# Fitting a nanobody to YaaA

An aspartate juts from a helix of YaaA, the peroxide stress protein of Acinetobacter baumannii, and meets a loop of the starting nanobody through hydrogen bonds.

Target sequence: YSSNMYGDEIYLCNKADEYYKSVNEKKIKAEIVKPVFLDQKNGKYKVISFYAKKARGLMARFIIENQLNKAEDIKAFNTEGYYFDADNSSAKELVFKRDEQ

Starting nanobody: QVQLVESGGGLVQPGGSLRLSCAASGFTFGAYYMYWVRQAPGKGPEWLSHMFRSGSGKKYTDSVKGRFTISRDNAKNTLYLQMNSLKPDDTAVYYCVAFENGRHRREYWGQGTQVTVSS

Here is the predicted structure of the unmutated complex.
Amino acid sequence: YSSNMYGDEIYLCNKADEYYKSVNEKKIKAEIVKPVFLDQKNGKYKVISFYAKKARGLMARFIIENQLNKAEDIKAFNTEGYYFDADNSSAKELVFKRDEQ
Amino acid sequence: QVQLVESGGGLVQPGGSLRLSCAASGFTFGAYYMYWVRQAPGKGPEWLSHMFRSGSGKKYTDSVKGRFTISRDNAKNTLYLQMNSLKPDDTAVYYCVAFENGRHRREYWGQGTQVTVSS
């Protein structure tokens, strides 16, 4: 219950804040972040739409299973070979990379 | 150089309490996830509890839920496991583990601390 995804953004909130979000969006106390998933192809990191869509699903599962409600903690996401790229991330945009096989 | 040092183990009677500490040093600020594992004699390692850097995302295995509490003091870079209502089945070596996420993912282990629950 700690978050939902709306398009390419994640709303991180506790159980009570999720209830307020479904009833009154103007009173939502949520941390909003955009995860960006890059896959390496031919030595270059880029968004590959099919993989990015799957990665957003994996991220949503990671957040729900661990009841996460802070952007700092989703930086621990490393499912299916993704890792956090601190150098190219910001407070609101979290970049995750996966190296090619 | 990363080091994890567990302390607070010892001999305690059934129903007693212990608080384990794990002092971490040599980290950059990249440790996003820490957890406790125990290994009883003749058994494989058992994950007990984890927590994320911010204090959210606490989880417990069923056998310790309600009895053990994980916590963290980021100013001291120390992880804790408060163990209450201890049972003989809790006898084990307890390990602290830290996970550092990044391209070169690393998992660091302490040397362990013995907990013995006996009459």

Numbering runs sequentially along each chain, without an antibody scheme. Every structure is computed, and every outcome reflects a model's assessment of the interface rather than a measurement. Each candidate makes several swaps in the incumbent, the best nanobody so far. Swapped residues are always the nanobody's, and the residues they touch are the target's.

## Candidate 1

In CDR2, Arg53 forms a salt bridge with target Glu72 and a backbone hydrogen bond to Asp73, the helical aspartate. CDR3's Glu100 has no steady contact. What follows from Arg53 to Pro and Glu100 to Arg?

Prediction: The pair is predicted to be tolerated, with no real change, so the incumbent stays. Pro53 simply rests against Asp73, and Arg100 finds no partner. The lost salt bridge appears dispensable.

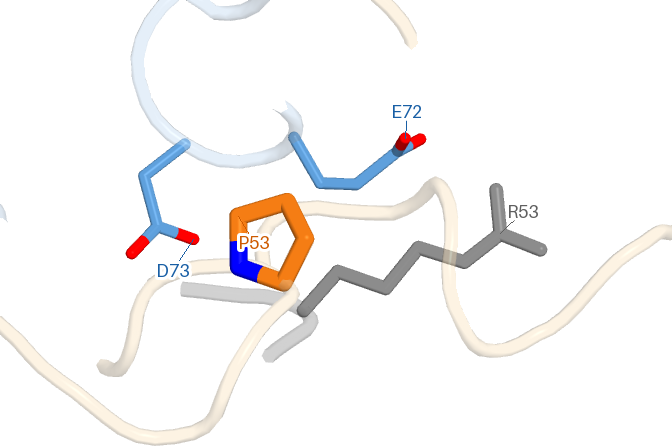
Arg53 to Pro near target Glu72 and Asp73, with the old side chain gray, the new one orange and target residues blue. Dashes in these pictures mark polar contacts in a single prediction; only those that persist from model to model count as bonds in the text.

## Candidate 2

Ser56 hydrogen-bonds to target Asp73, Gly102 grazes Tyr83 and Phe84, and Arg103 lies against Tyr83 while pairing with Asp99. How do Arg53 to Met, Ser56 to Ala, Gly102 to Leu and Arg103 to Ser fare?

Prediction: These swaps are predicted to be tolerated but bring no gain, and are not kept. Met53 preserves the backbone bond, Ser103 still meets Tyr83, and Leu102 leans on Phe84. New packing may offset the lost polar contacts.

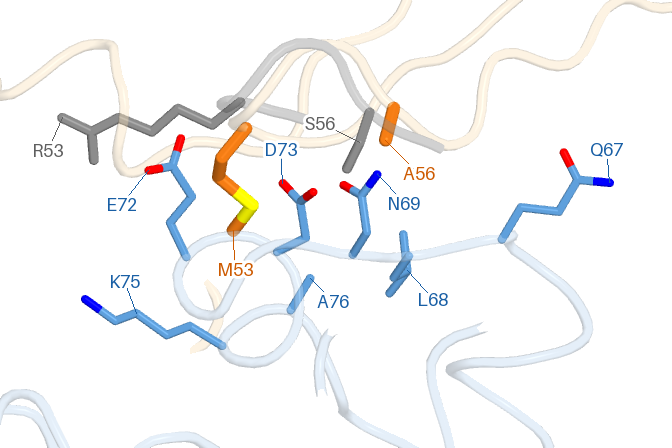
Arg53 to Met and Ser56 to Ala near target Leu68, Glu72, Asp73 and Ala76.

## Candidate 3

What if the polar links to target Glu72, Asp73 and Asp99 meet Arg53 to Val, Ser56 to Ile and Arg103 to Phe?

Prediction: The set is predicted to be severely damaging, and no reliable binding arrangement emerges. Candidate 2 survived changes at all these positions, so the branched or bulky replacements may be the trouble.

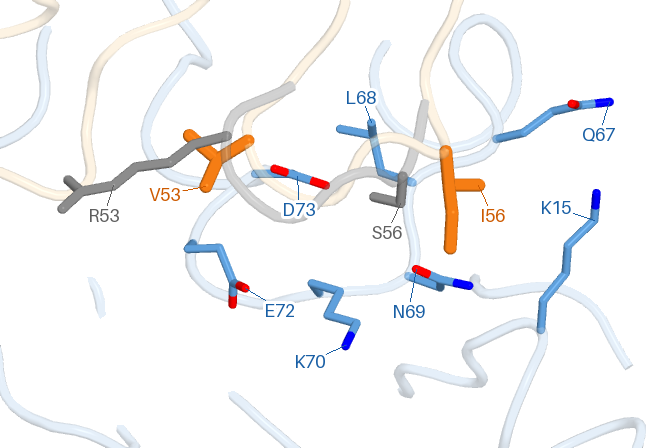
Ser56 to Ile and Arg53 to Val near target Lys70, Glu72 and Asp73.

## Candidate 4

Phe52 nestles among target Phe62, Asn66, Leu68, Asp73 and Ala76. Ser56 bonds to Asp73, Gly57 skims Asn66 and Leu68, and Phe99 contacts Asn78. What comes of Phe52 to Arg, Ser56 to Arg, Gly57 to Phe and Phe99 to Gln?

Prediction: Together they are predicted to be highly damaging, leaving the placement uncertain. A charge probably suits the largely nonpolar patch around Phe52 poorly, though any swap could contribute.

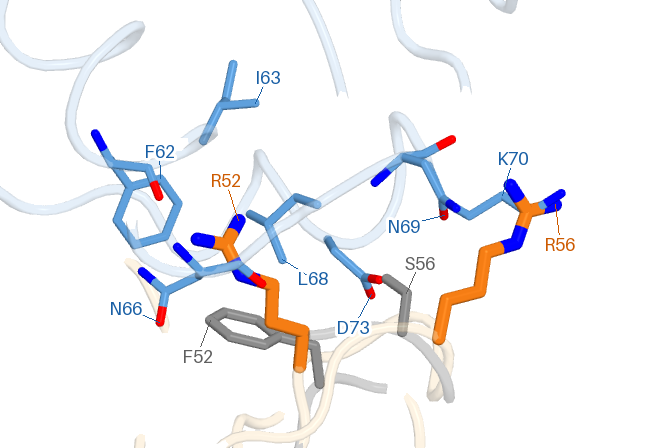
Phe52 to Arg and Ser56 to Arg, laid onto the earlier pose, near target Phe62, Leu68 and Asp73.

## Candidate 5

CDR1's Tyr32 rests on target Lys75 and Ala76, while Phe52, Phe99 and Arg103 keep their contacts around Phe62, Asn78 and Asp99. What do Tyr32 to Ile, Phe52 to Ile, Phe99 to Leu and Arg103 to Lys do?

Prediction: The combination is predicted to be damaging, with no dependable pose. Greasiness and charge are broadly preserved, which suggests that shape matters too.

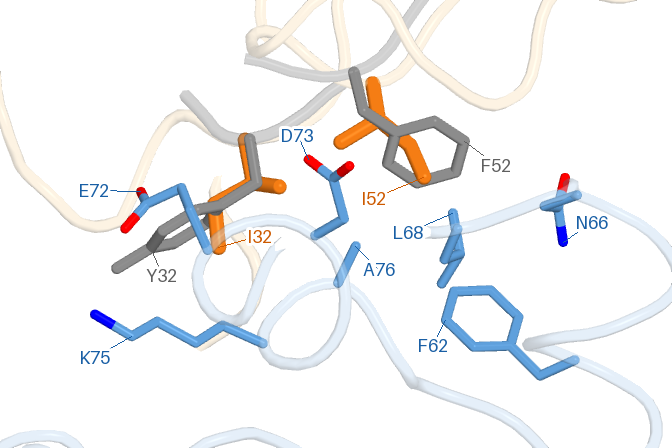
Phe52 to Ile and Tyr32 to Ile near target Phe62, Leu68, Lys75 and Ala76.

## Candidate 6

His50 hydrogen-bonds to target Asn66, which Phe52 also touches. What is the effect of His50 to Tyr with Phe52 to Met?

Prediction: This pair is predicted to be damaging, and the model cannot settle on a complex. Candidates 1 and 2 lost His50's bond harmlessly, so the missing phenyl ring or tyrosine's bulk is the likelier cause.

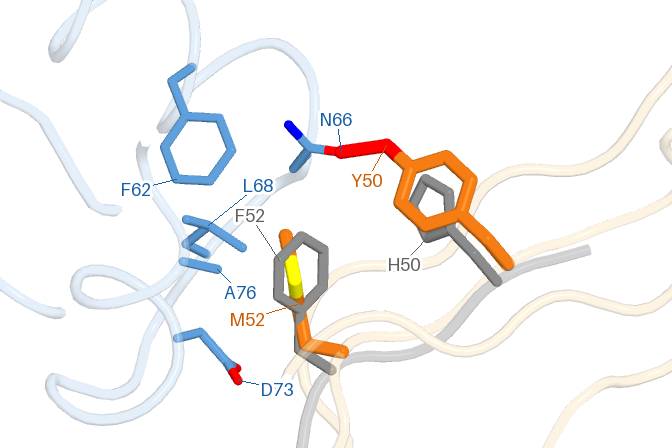
Phe52 to Met and His50 to Tyr near target Phe62, Asn66 and Leu68.

## Candidate 7

Gly30 and Tyr33 lack steady contacts, Ser56 bonds to target Asp73, and Gly102 brushes Tyr83. How do Gly30 to Ser, Tyr33 to Met, Ser56 to Asp and Gly102 to Val fare?

Prediction: The set is predicted to be advantageous and becomes the incumbent. Asp56 forms a salt bridge with target Lys70, plausibly outweighing its closeness to the like-charged Asp73, though no swap is tested alone. Met33 and Val102 touch only lightly, and Ser30 has no partner. Arg53 loses its bridge to Glu72 and sits near positive Lys75.

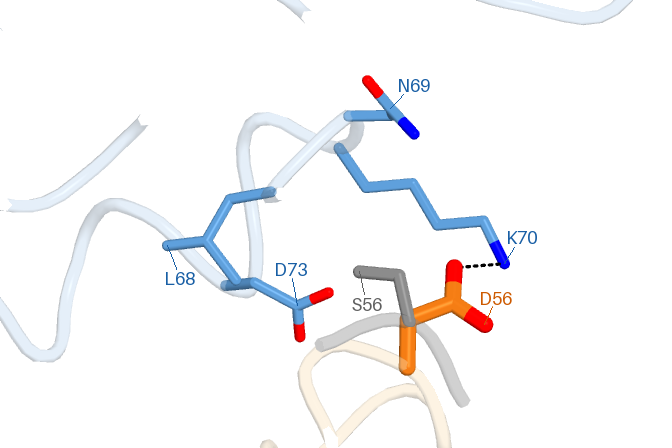
Ser56 to Asp near target Lys70 and Asp73.

## Candidate 8

Arg53 still lies against target Glu72 and bonds to Asp73 through its backbone, while Gly57 skims Asn66 and Leu68. What follows from Arg53 to Pro and Gly57 to Ser?

Prediction: These swaps are predicted to be strongly advantageous, and both carry forward. Ser57 hydrogen-bonds to the backbone of Asn66, and Pro53 rests on Asp73 with no charge to repel Lys75. Proline brought no gain in candidate 1, so the benefit may come from Ser57 or depend on the altered surroundings.

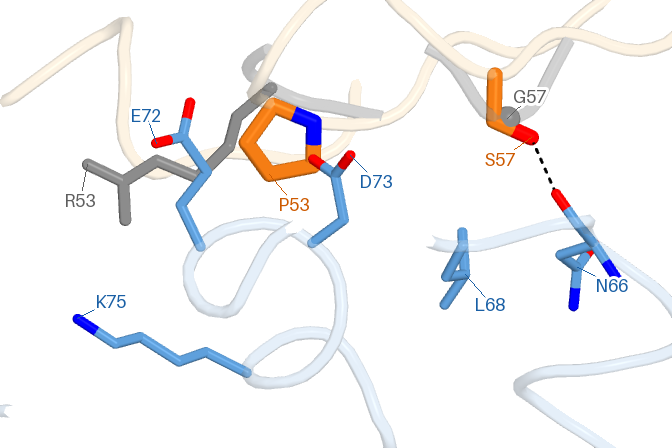
Arg53 to Pro and Gly57 to Ser near target Asn66, Asp73 and Lys75.

## Candidate 9

Ser54 hydrogen-bonds to target Asp73 through both side chain and backbone. Asn101 bonds to the target backbone at Lys75, Phe77 and Phe84. What happens with Ser54 to Arg and Asn101 to Tyr?

Prediction: The pair is predicted to be severely damaging, yielding no trustworthy pose. Larger side chains probably cannot reproduce these close-range bonds.

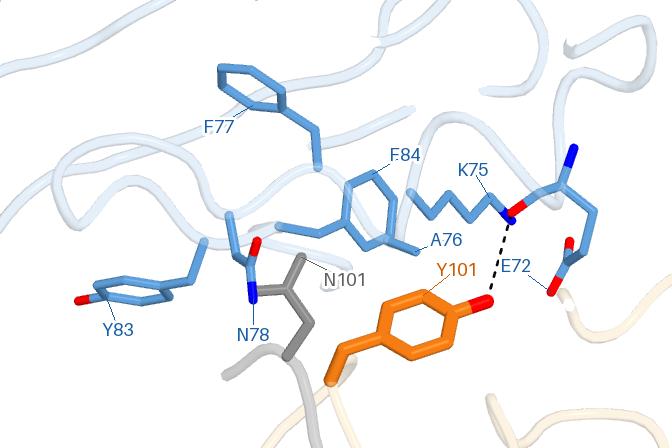
Asn101 to Tyr near target Lys75, Ala76, Phe77 and Phe84.

## Candidate 10

Phe52 occupies its patch by target Phe62, Phe99 grazes Asn78, Arg103 pairs with Asp99, and Arg105 now has no steady partner. What about Phe52 to Met, Phe99 to Trp, Arg103 to Leu and Arg105 to Ser?

Prediction: Although a pose survives, the set is predicted to be highly damaging. Met52 misses Asn66 and Ala76, and Leu103 loses the salt bridge and hardly reaches Tyr83. Trp99's packing against Asn78 apparently cannot compensate.

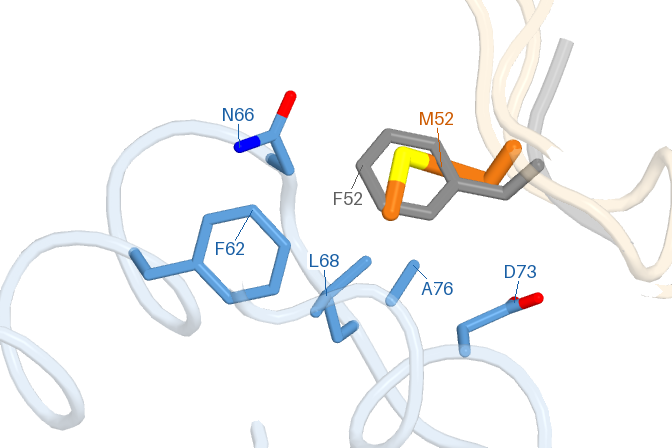
Phe52 to Met near target Phe62, Asn66, Leu68 and Ala76.

## Candidate 11

Ala31, Glu100 and Glu107 make no steady contact with the target. What results from Ala31 to Asp, Glu100 to Arg and Glu107 to Leu?

Prediction: The trio is predicted to be advantageous and forms the new incumbent. Of the new residues, only Arg100 reaches the target, brushing Ala86. Asn101 shifts a backbone partner from Lys75 to Tyr82. The contacts do not clearly explain the gain.

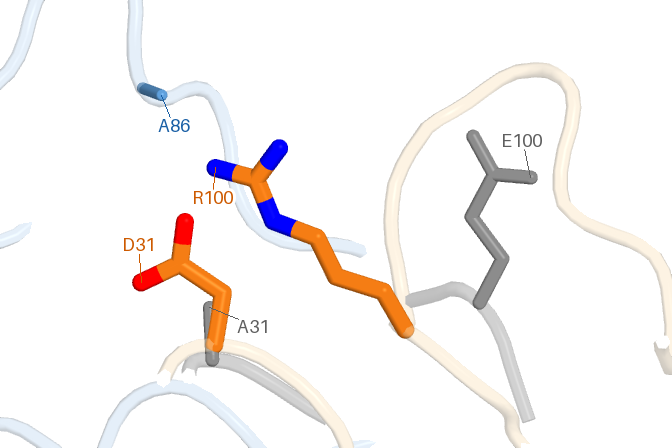
Glu100 to Arg and Ala31 to Asp, with target Ala86.

## Candidate 12

Phe52 and Ser54 both contact target Asp73, while Val102 and Arg103 meet Tyr83. How do Phe52 to Ile, Ser54 to Asn, Val102 to Trp and Arg103 to Met fare?

Prediction: This set is predicted to be severely damaging, with no credible placement. Losing both the ring and the hydroxyl may unseat CDR2, though the CDR3 swaps could share the blame.

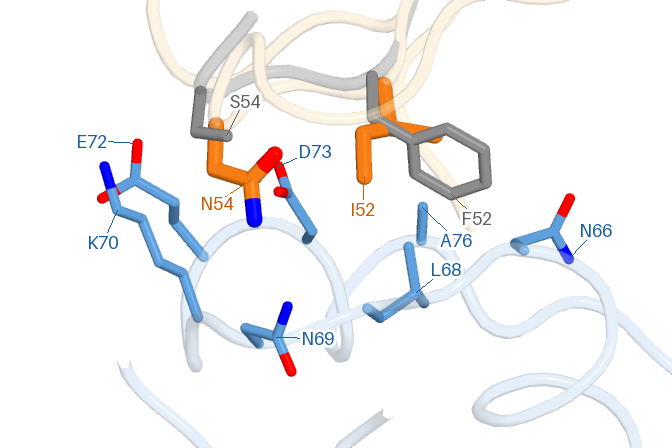
Phe52 to Ile and Ser54 to Asn, laid onto the earlier pose, near target Leu68, Asp73 and Ala76.

## Candidate 13

Ser57 bonds to the backbone of target Asn66. Phe99, Arg100 and Arg105 lightly touch Asn78, Ala86 and Tyr83, respectively. What follows from Ser57 to Gly, Phe99 to Gly, Arg100 to Tyr and Arg105 to Thr?

Prediction: The swaps are predicted to be highly damaging. Gly57 loses the hydrogen bond, Gly99 and Thr105 have no steady contact, and Tyr100 only grazes Phe84 and Ala86. This fits a useful role for Ser57, although glycine at 99 may also loosen CDR3.

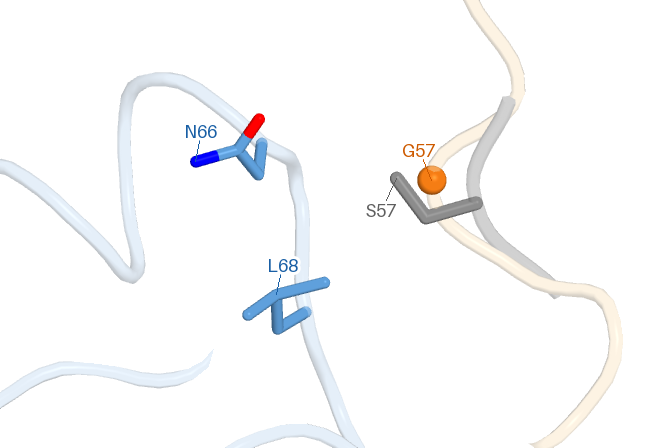
Ser57 to Gly near target Asn66 and Leu68.

## Candidate 14

Ser54 bonds to target Asp73, Asp56 pairs with Lys70, Asn101 bonds to the backbone at Phe77, Tyr82 and Phe84, and Val102 brushes Tyr83. What do Ser54 to Tyr, Asp56 to Trp, Asn101 to Phe and Val102 to Asp do?

Prediction: They are predicted to be severely damaging, and the pose becomes unreliable. Rings replace compact polar groups in both loops, probably adding crowding while removing bonds.

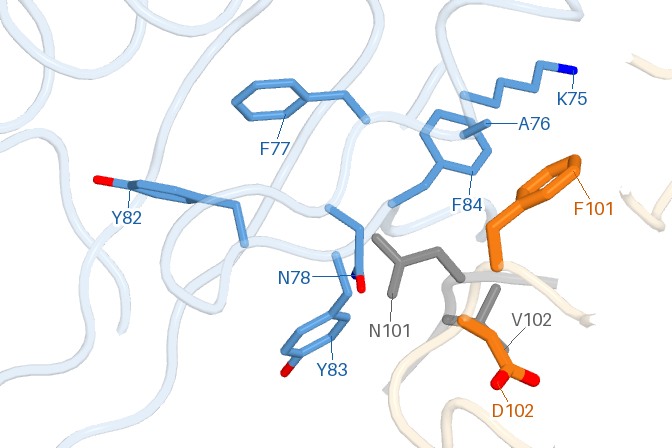
Asn101 to Phe and Val102 to Asp near target Phe77, Tyr82, Tyr83 and Phe84.

## Candidate 15

Lys59 hydrogen-bonds to target Asn66 and the backbone of Glu65. Arg103 pairs with Asp99, and Arg105 skims Gly81 and Tyr83. What comes of Lys59 to His, Arg103 to Pro and Arg105 to Phe?

Prediction: The trio is predicted to be highly damaging, giving no convincing complex. Histidine lacks lysine's reach, and proline may distort CDR3.

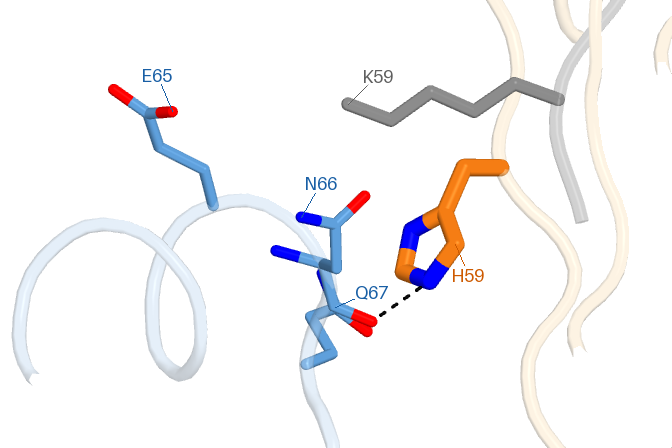
Lys59 to His near target Glu65 and Asn66.

## Candidate 16

Pro53 rests on target Asp73, Asp56 pairs with Lys70, and Lys59 bonds to Glu65 and Asn66. How do Pro53 to Lys, Asp56 to Ile and Lys59 to Tyr fare?

Prediction: The outcome is predicted to be severely damaging, with placement in doubt. The similar arginine was workable at 53 earlier, so the lost polar links at 56 and 59 seem likelier causes.

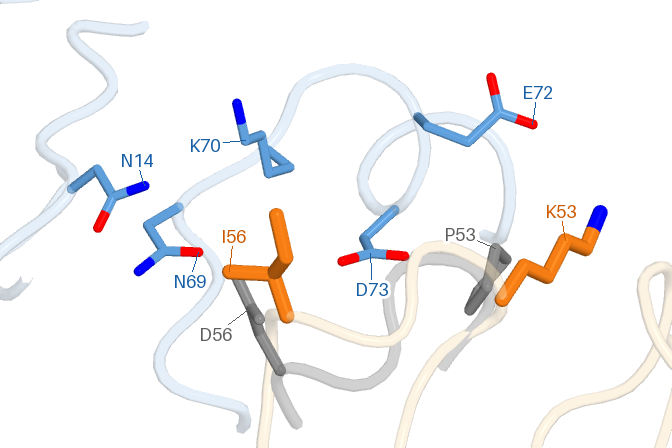
Asp56 to Ile and Pro53 to Lys near target Lys70, Glu72 and Asp73.

## Candidate 17

Ser54 offers its hydroxyl to target Asp73, and Asn101 bonds to the loop from Phe77 to Phe84. What is the effect of Ser54 to Thr and Asn101 to Arg?

Prediction: This pair is predicted to be highly damaging, and no firm pose is found. Threonine keeps a hydroxyl, so arginine's length is the more obvious suspect, but the extra methyl at 54 is not cleared.

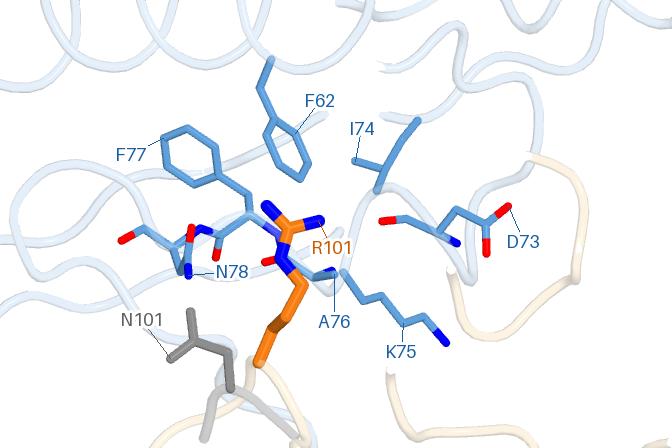
Asn101 to Arg, laid onto the earlier pose, near target Lys75, Ala76, Phe77 and Asn78.

## Candidate 18

Pro53 and Ser54 contact target Asp73, Asp56 pairs with Lys70, and Ser57 bonds to Asn66. What happens with Pro53 to Tyr, Ser54 to Glu, Asp56 to Asn and Ser57 to Pro?

Prediction: The set is predicted to be severely damaging. Tyr53 and Pro57 add packing, but Glu54 brings negative charge near Glu72 and loses the side-chain bond to Asp73. The Lys70 bridge and Ser57's bond also vanish, suggesting that packing cannot replace this polar network.

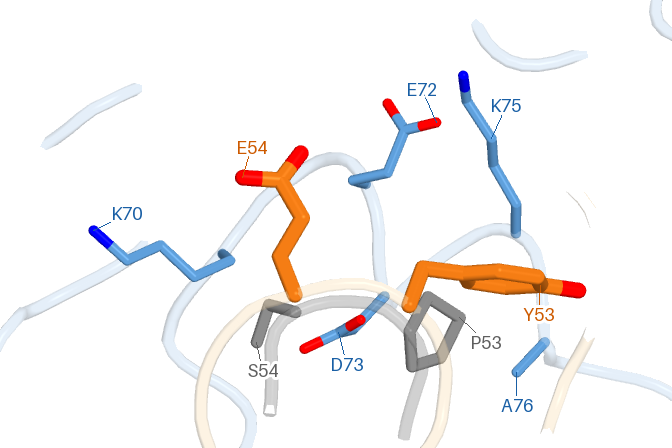
Ser54 to Glu and Pro53 to Tyr near target Glu72, Asp73, Lys75 and Ala76.

## Candidate 19

Phe52 lies against target Phe62 and Leu68, and Asp56 pairs with Lys70. What follows from Phe52 to Gln and Asp56 to Gln?

Prediction: Both together are predicted to be highly damaging, with no dependable arrangement. A neutral amide probably replaces neither the ring's packing nor the carboxylate's charge.

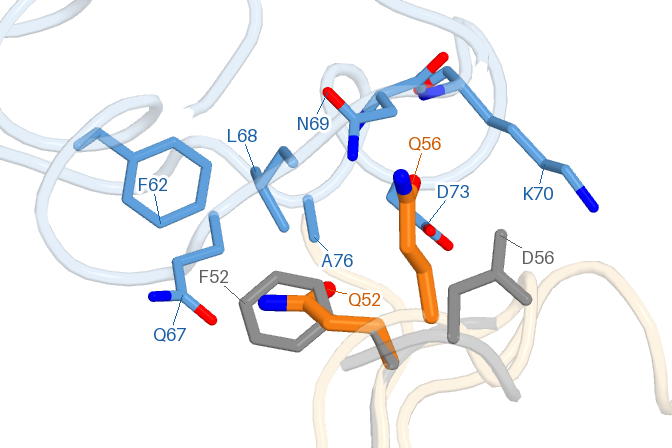
Phe52 to Gln and Asp56 to Gln, laid onto the earlier pose, near target Phe62, Leu68, Lys70 and Asp73.

## What the predictions favor

The best design is candidate 11, which also carries the swaps from candidates 7 and 8. Its interface is modelled with confidence and is predicted to be far better than the starting one.

Final nanobody: QVQLVESGGGLVQPGGSLRLSCAASGFTFSDYMMYWVRQAPGKGPEWLSHMFPSGDSKKYTDSVKGRFTISRDNAKNTLYLQMNSLKPDDTAVYYCVAFRNVRHRRLYWGQGTQVTVSS

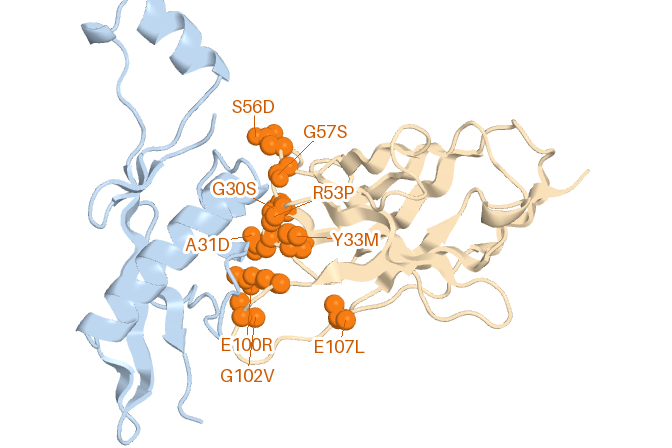
The final complex, with the target pale blue, the nanobody pale orange and side chains that differ from the start as orange spheres.

Since swaps always come in groups, these preferences are inferences. In CDR2, the predictions favor an aromatic Phe52 against target Phe62, Leu68 and Ala76, and a small Ser54 bonding to target Asp73. Around them, they favor a short acid at 56 for target Lys70, serine at 57 for the backbone of Asn66, and a long lysine at 59 reaching Glu65 and Asn66. Position 53 accepts several side chains, with proline in the best design.

In CDR3, they favor a compact Asn101 bonding to the target's loop backbone. Arg103 suits target Tyr83 and Asp99, although one tolerated candidate does without its salt bridge.

The predictions argue against removing the ring at 52, enlarging 54 or 101, putting bulky or greasy side chains at 56, and trading CDR2's polar contacts for packing alone.